Engineer: The target is a bacterial DUF924 domain-containing protein, possibly just one domain of it, and the binder is a 68-residue minibinder.

Target sequence: MEYQEVLDFWFKEVDPEKHFIKDENLDEEIKQRFSEVHRQAAAGELWQWRETIQGRLAEIIVLDQFSRNMYRGQAKAFSTDGMALILAQEAIRTKEAQKLPTNQRSFLYMPFMHSESMAIHDIAMELFSEVGMEETLQYEIGHREIIAQFGRYPHRNEALSRVSTSEEVAYMKENEGF

Starting binder: MTEDERRALEEFLEQLRSIPPGEVFEVRYGNEVYFAYRPRGMSEEELEEYAEREFDFFVARRERKREF

Backbone model:
């Protein structure tokens, strides 16, 4: 599969409103169409996609976004987050991220928002402060505050078999997502 | 821009200037409270441009919420 098929799917076929909501039809379409490319990405087999910034973005979307669509509610949804983050860091180091449209570049940066590291969130705050990312910055501010408070995302605890603290349980009763 | 909005932008910019770079602070506009961030490494001109676009976002997007 060519990386352009991933980009055309995510940015041209998918309604932008669906990028950030649970949608069972979208999840099933991703499973049916992209399961093999996800396996290849998770195994590191798509390294030639990194020859262009567009291919780097596509690999990151597969590992960071499609994992969440395909494995919603399971530990496996998060298992490639570290890989996606390192790939995002390397993509930024090429100094080619600015060649992407702003709406695509926000997904290049998205692995930073998904990290449970305060140091990474400090960097994410700077990344999402660029022109055109005002809404995404608001989400990052909220996400970073969760990490500042708990050192992790409490809503992942069940899927990851992590025992929640009483403070995390209380937080989750007041806050349904992130 | 209305006179009320221009004054509120000036207040936001003053507040932004008073906060150390890298910090989050509360912004009040009308009856709404928002959280804003002061980025590191901006010139005064860049900070003014940043303040205007963040303020425009708050004015345009208040009461809107999204889920992740």
């Amino acid at each position: 599969m060519e990386y352009q098929e991933v980009l055309d799917f995510w940015f041209k076929e998918v309604d932008p409103e669906k990028h950030f909501i649970k949608d069972e039809n979208l999840d099933e379409e991703i499973k049916q169409r992209f399961s093999e490319v996800h396996r290849q990405a998770a195994a590191g087999e798509l390294w030639q996609w990194r020859e262009t910034i567009q291919g780097r973005l596509a690999e990151i979307i597969v590992l960071d976004q499609f994992s969440r669509n395909m494995y919603r509610g399971q530990a496996k949804a998060f298992s490639t987050d570290g890989m996606a983050l390192i790939l995002a860091q390397e993509a930024i180091r090429t100094k080619e991220a600015q060649k992407l449209p702003t709406n695509q570049r926000s997904f290049l940066y998205m692995p930073f928002m998904h990290s449970e590291s305060m140091a990474i969130h400090d960097i994410a705050m700077e990344l999402f402060s660029e022109v055109g990312m005002e809404e995404t910055l608001q989400y990052e501010i909220g996400h970073r505050e969760i990490i500042a408070q708990f050192g992790r995302y409490p809503h992942r605890n069940e899927a990851l078999s992590r025992v929640s603290t009483s403070e995390e349980v209380a937080y989750m009763k007041e806050n349904e997502g992130f | 821009m209305t006179e009320d909005e221009r004054r509120a932008l000036e207040e936001f910019l003053e507040q932004l200037r008073s906060i150390p770079p890298g910090e989050v602070f509360e912004v009040r506009y009308g009856n709404e409270v928002y959280f804003a961030y002061r980025p590191r490494g901006m010139s005064e001109e860049e900070l003014e441009e940043y303040a205007e676009r963040e303020f425009d976002f708050f004015v345009a997007r208040r009461e809107r919420k999204r889920e992740f």

What is the site like?

Analyst: It is a largely helical, acidic surface running from Met125 to Glu145, with a loop at Val131 and Gly132. Hydrophobic and neutral polar side chains lie among its glutamates. The binder faces it with its strands, its second helix and loop residues. Every structure and outcome here comes from computation rather than experiment.

Engineer: Each trial is compared with the template, meaning the best design so far. What does Tyr37Asn/Arg40His do, in the binder's second strand and the following loop?

Analyst: It gives a large predicted loss. In the template, Tyr37 lies against the target's Met125 and Glu126 and hydrogen-bonds to the latter, which Arg40 also holds through a backbone hydrogen bond. The variant cannot be placed reliably, so its contacts are unknown, and neither substitution can be blamed alone.

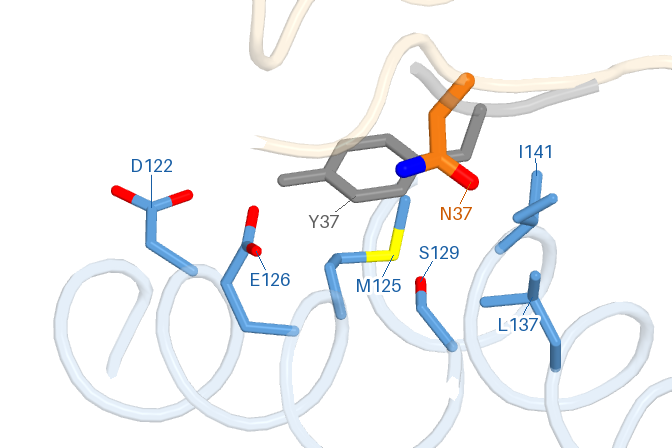
Tyr37Asn is overlaid on the template's pose, with the old side chain gray, the new one orange and target residues, including Met125 and Glu126, blue. Dashes in these pictures mark polar contacts in a single prediction; the discussion ignores those that don't recur across predictions.

Engineer: What about Arg53Phe/Phe57Lys, in the second helix?

Analyst: That pair is expected to reduce affinity sharply. Arg53 forms a salt bridge with the target's Glu134, touches Val131 and hydrogen-bonds to the Ser129 backbone, while Phe57 covers the target's Glu134, Glu135 and Gln138. Both side chains go at once, and with no dependable model of the new complex, the cause stays open.

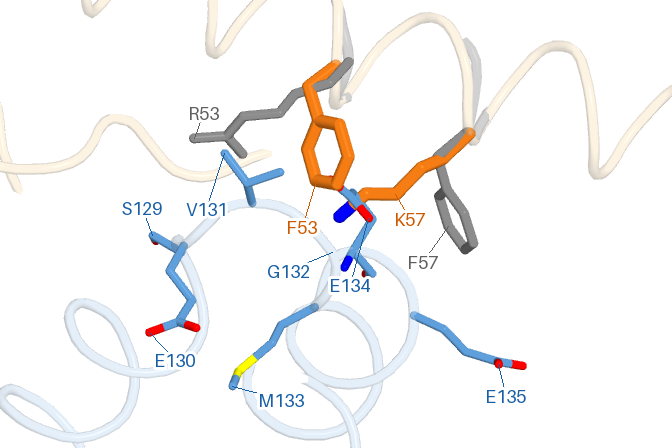
Arg53Phe/Phe57Lys is overlaid on the template's pose near the target's Ser129, Val131, Glu134 and Glu135.

Engineer: And Tyr37Ile/Phe68Leu?

Analyst: It is predicted to weaken binding greatly. Tyr37 loses its ring and hydroxyl, and the binder's last residue loses the ring that rests against the target's Phe20 and Tyr139. The variant's placement is again uncertain, but hydrophobic character alone seems insufficient at one or both positions.

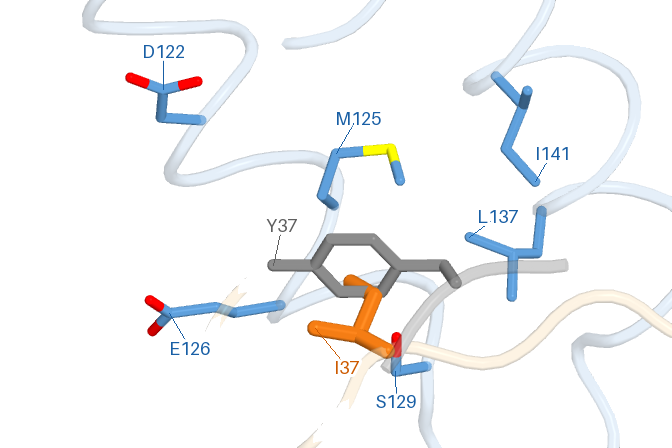
Tyr37Ile is shown with the target's Met125, Glu126, Leu137 and Ile141.

Engineer: How does Arg53Thr fare?

Analyst: Predicted binding is about unchanged, so the template stays. Threonine keeps contact with the target's Val131 and trades the Glu134 salt bridge for a hydrogen bond, giving up the bond to Ser129. The binder shifts: its Glu49 meets Val131, its Tyr50 reaches Leu137, and its Arg64 gains a backbone hydrogen bond to Tyr139. These may offset what is lost.

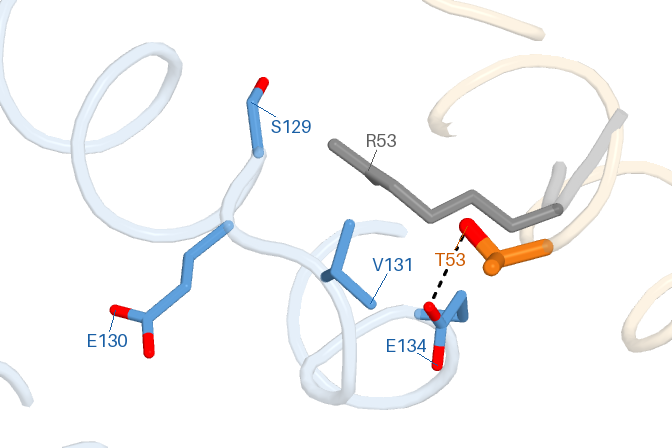
Arg53Thr is shown beside the target's Ser129, Val131 and Glu134.

Engineer: And Arg53Ser, at the same position?

Analyst: This is a predicted gain, and it becomes the template. Serine also touches the target's Val131 and hydrogen-bonds to Glu134, while the binder's Glu49 and Tyr50 again reach Val131 and Leu137, respectively. A small residue may let the helix settle closer, although the contacts don't explain why serine outdoes threonine.

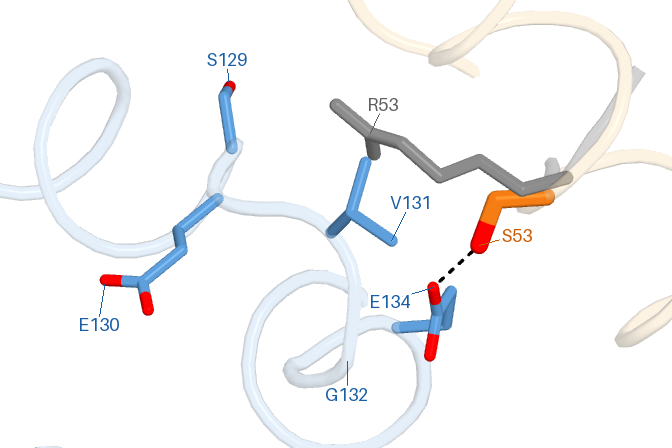
Arg53Ser is shown with the target's Val131, Gly132 and Glu134.

Engineer: What happens with Phe35Lys, in the second strand?

Analyst: It is predicted to strengthen binding and is carried forward. Phenylalanine offers only a backbone hydrogen bond to the target's Gln138. Lysine keeps that, lies against Ile141 and forms a salt bridge with Glu145. Its hydrocarbon stem and charged tip plausibly suit a hydrophobic residue beside an acidic one.

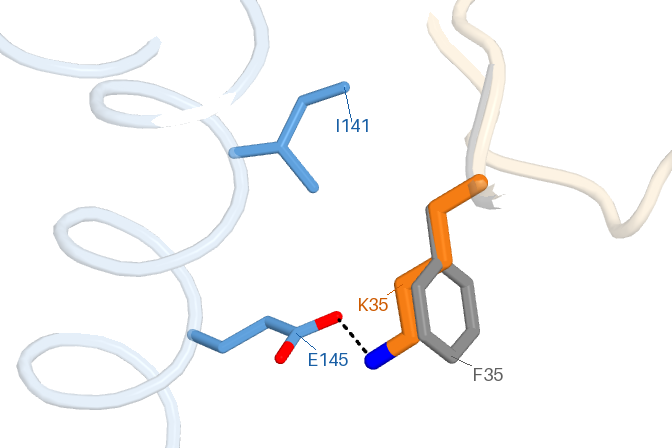
Phe35Lys is shown with the target's Ile141 and Glu145.

Engineer: What of Glu54Met/Arg62Tyr, both in the second helix?

Analyst: Together they are expected to enhance affinity, and both join the template. Glu54 puts a negative charge close to the target's Glu134, whereas methionine keeps the contact without the charge. The binder's Phe58 also gains contact with Gln138. Position 62 has no lasting contact before or after, so relief of repulsion is the likelier explanation, though neither substitution is tried alone.

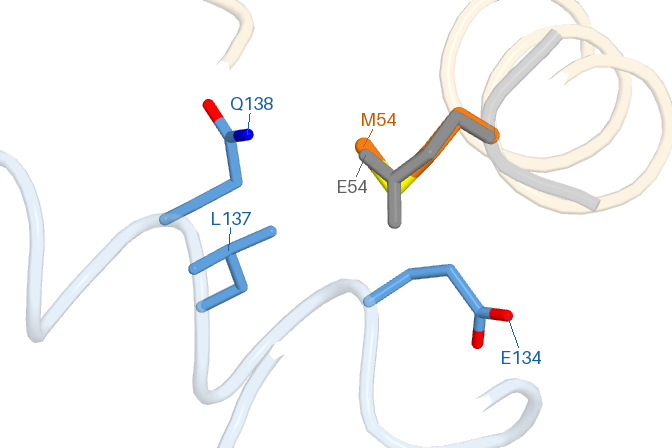
Glu54Met is shown near the target's Glu134, Leu137 and Gln138.

Engineer: What does Ser53Gly do?

Analyst: It makes no appreciable predicted difference, and serine stays. Glycine loses the contact with the target's Val131 and the hydrogen bond to Glu134, which it now only grazes. That suggests serine's advantage over arginine owes more to small size than to its hydroxyl.

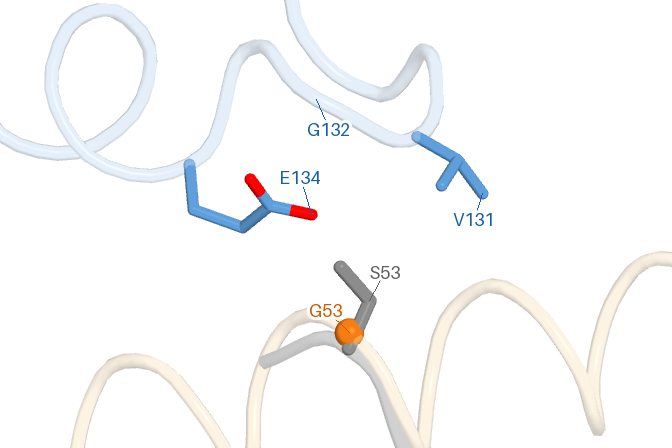
Ser53Gly is shown beside the target's Val131, Gly132 and Glu134.

Engineer: And Tyr50His/Phe57Asn, along the same helix?

Analyst: The pair is predicted to diminish binding severely. Tyr50 spans the target's Ser129 and Leu137; histidine hydrogen-bonds to the Ser129 backbone but lets go of Leu137. Asn57 retains only Glu134 from the surface phenylalanine covers, and the binder's Phe58 leaves Gln138. New contacts from its Ser53 to Glu134 and Met54 to Leu137 do not compensate. Broad aromatic coverage probably matters at one or both positions.

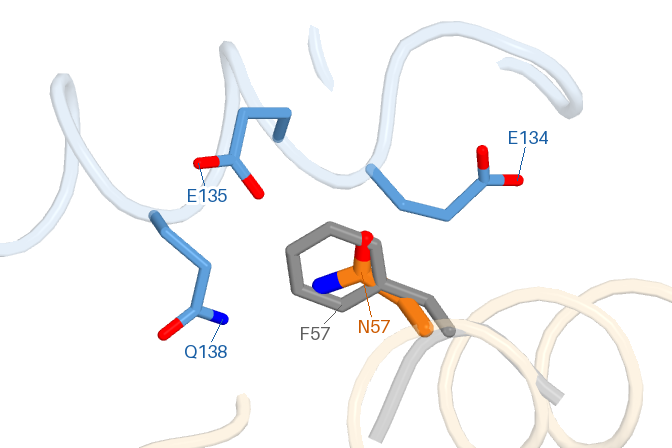
Phe57Asn is shown with the target's Glu134, Glu135 and Gln138.

Engineer: Back in the loop, how does Arg40Phe compare?

Analyst: Expected affinity holds about level, and the template is unchanged. Like arginine, phenylalanine leans on the target's Glu126 and makes the backbone hydrogen bond, which needs no particular side-chain chemistry. The binder's Phe58 loses its Gln138 contact at no evident cost.

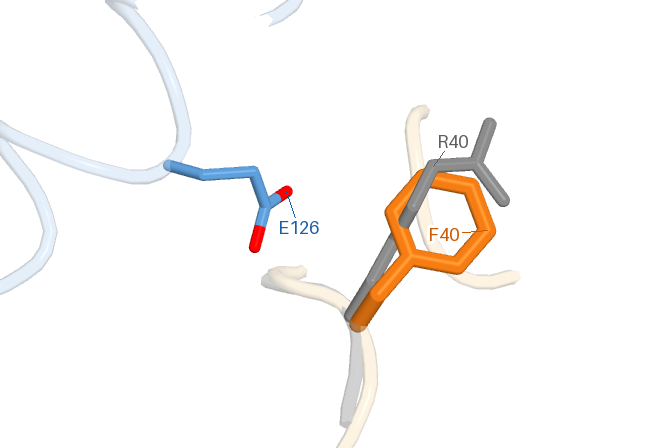
Arg40Phe is shown next to the target's Glu126.

Engineer: And Arg40Lys?

Analyst: The prediction is again essentially unchanged, so arginine remains. The same contacts with the target's Glu126 persist, and the binder's Phe58 again leaves Gln138. Since lysine and phenylalanine fare alike, positive charge seems to add little here.

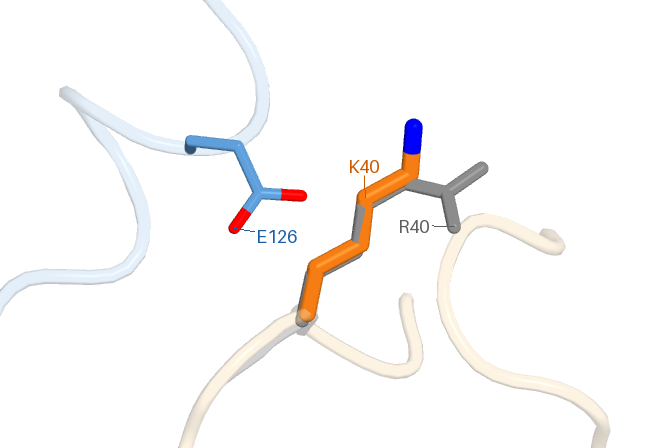
Arg40Lys is shown next to the target's Glu126.

Engineer: What about Pro39Asp/Arg40Phe?

Analyst: A large predicted loss follows. Proline rests against the target's Ser129; aspartate keeps that contact but brings a negative charge near Glu126. Phe40 loses the backbone hydrogen bond and hardly reaches that glutamate. The binder's Tyr37 also abandons Glu126 for Ser129, and its Tyr50 leaves Leu137. Because Arg40Phe alone is neutral, Pro39Asp is the likely cause, through repulsion, loss of proline's rigidity or both.

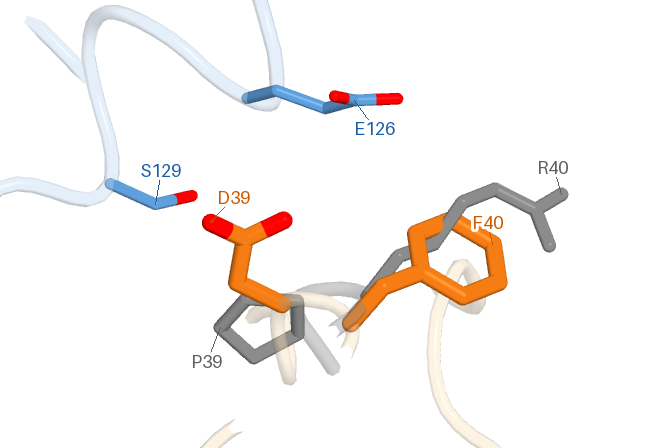
Pro39Asp/Arg40Phe is shown with the target's Glu126 and Ser129.

Engineer: How does Lys35Thr turn out?

Analyst: Modelled binding stays much the same, and lysine is retained. Threonine keeps the backbone hydrogen bond to the target's Gln138 and the contact with Ile141, but loses Glu145. The salt bridge therefore looks dispensable. Touching Ile141, which lysine and threonine do and phenylalanine does not, may better explain the earlier gain.

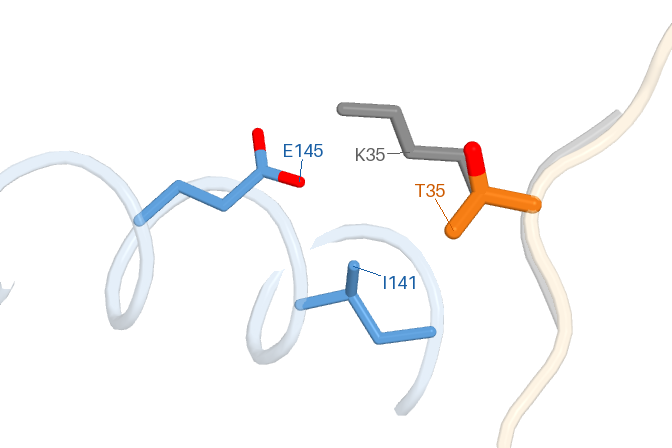
Lys35Thr is shown with the target's Ile141 and Glu145.

Engineer: What does Tyr37Arg do?

Analyst: It is expected to reduce affinity greatly. Arginine still touches the target's Met125 and Glu126, and it makes a salt bridge to Glu126 and hydrogen bonds to Ser129 and the Met125 backbone. However, the binder's Arg40 swaps its backbone hydrogen bond to Glu126 for a salt bridge, its Tyr50 trades Leu137 for Glu130, and its Lys35 no longer lies against Glu145. The added polar bonds apparently cannot replace the fit of the tyrosine ring.

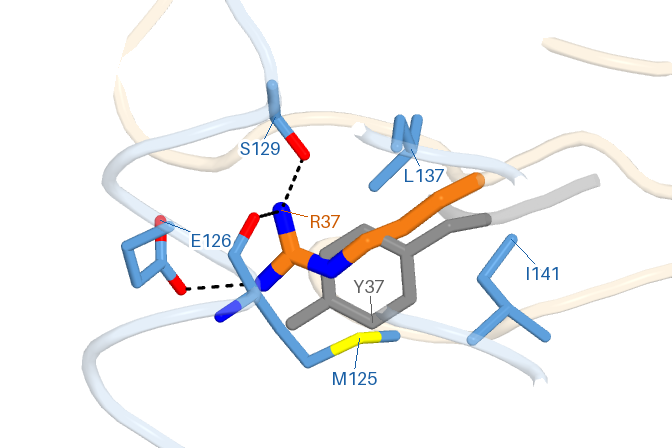
Tyr37Arg is shown among the target's Met125, Glu126, Ser129 and Leu137.

Engineer: And Ser53Gln/Arg61Tyr, in the second helix?

Analyst: That is predicted to weaken binding, so it is not kept. Glutamine touches the target's Val131 but lacks serine's hydrogen bond to Glu134. Arg61 only brushes the target's Glu135, and tyrosine finds no stable contact. Since glycine at 53 loses the same bond harmlessly, glutamine's bulk is a more plausible cause, though Arg61Tyr may contribute.

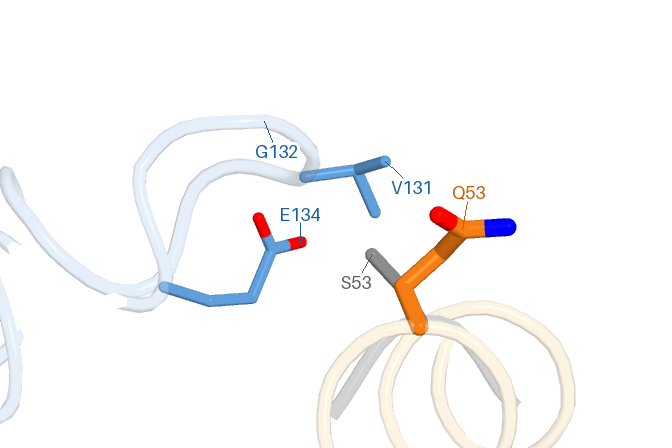
Ser53Gln is shown beside the target's Val131, Gly132 and Glu134.

Engineer: Which design comes out best overall?

Analyst: The one carrying Phe35Lys/Arg53Ser/Glu54Met/Arg62Tyr, a large predicted gain over the start, with a confidently modelled interface.

Final binder: MTEDERRALEEFLEQLRSIPPGEVFEVRYGNEVYKAYRPRGMSEEELEEYAESMFDFFVARYERKREF

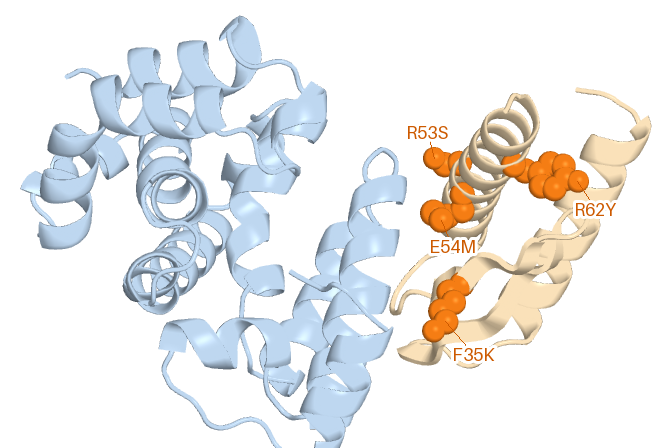
The final complex is shown with the target pale blue, the binder pale orange and the side chains that differ from the start as orange spheres.

Engineer: So what does this target want from a binder?

Analyst: The predictions favor aromatic coverage: the binder's Tyr37 over the target's Met125 and Glu126, its Tyr50 over Ser129 and Leu137, and its Phe57 over Glu134, Glu135 and Gln138. The evidence is most direct for Tyr37, since the others change only in pairs.

Around those rings, they favor serine or glycine at binder position 53, a side chain at 35 that reaches the target's Ile141, and probably an uncharged one such as methionine at 54. In the binder's loop, Pro39 and the backbone hydrogen bond at 40 appear worth keeping, while the side chain at 40 can vary.

They disfavor acidic residues near the target's Glu126 and Glu134, bulk at binder position 53, and trading the central rings for smaller or charged side chains. Acidic as this surface is, an extra salt bridge does not by itself boost predicted binding.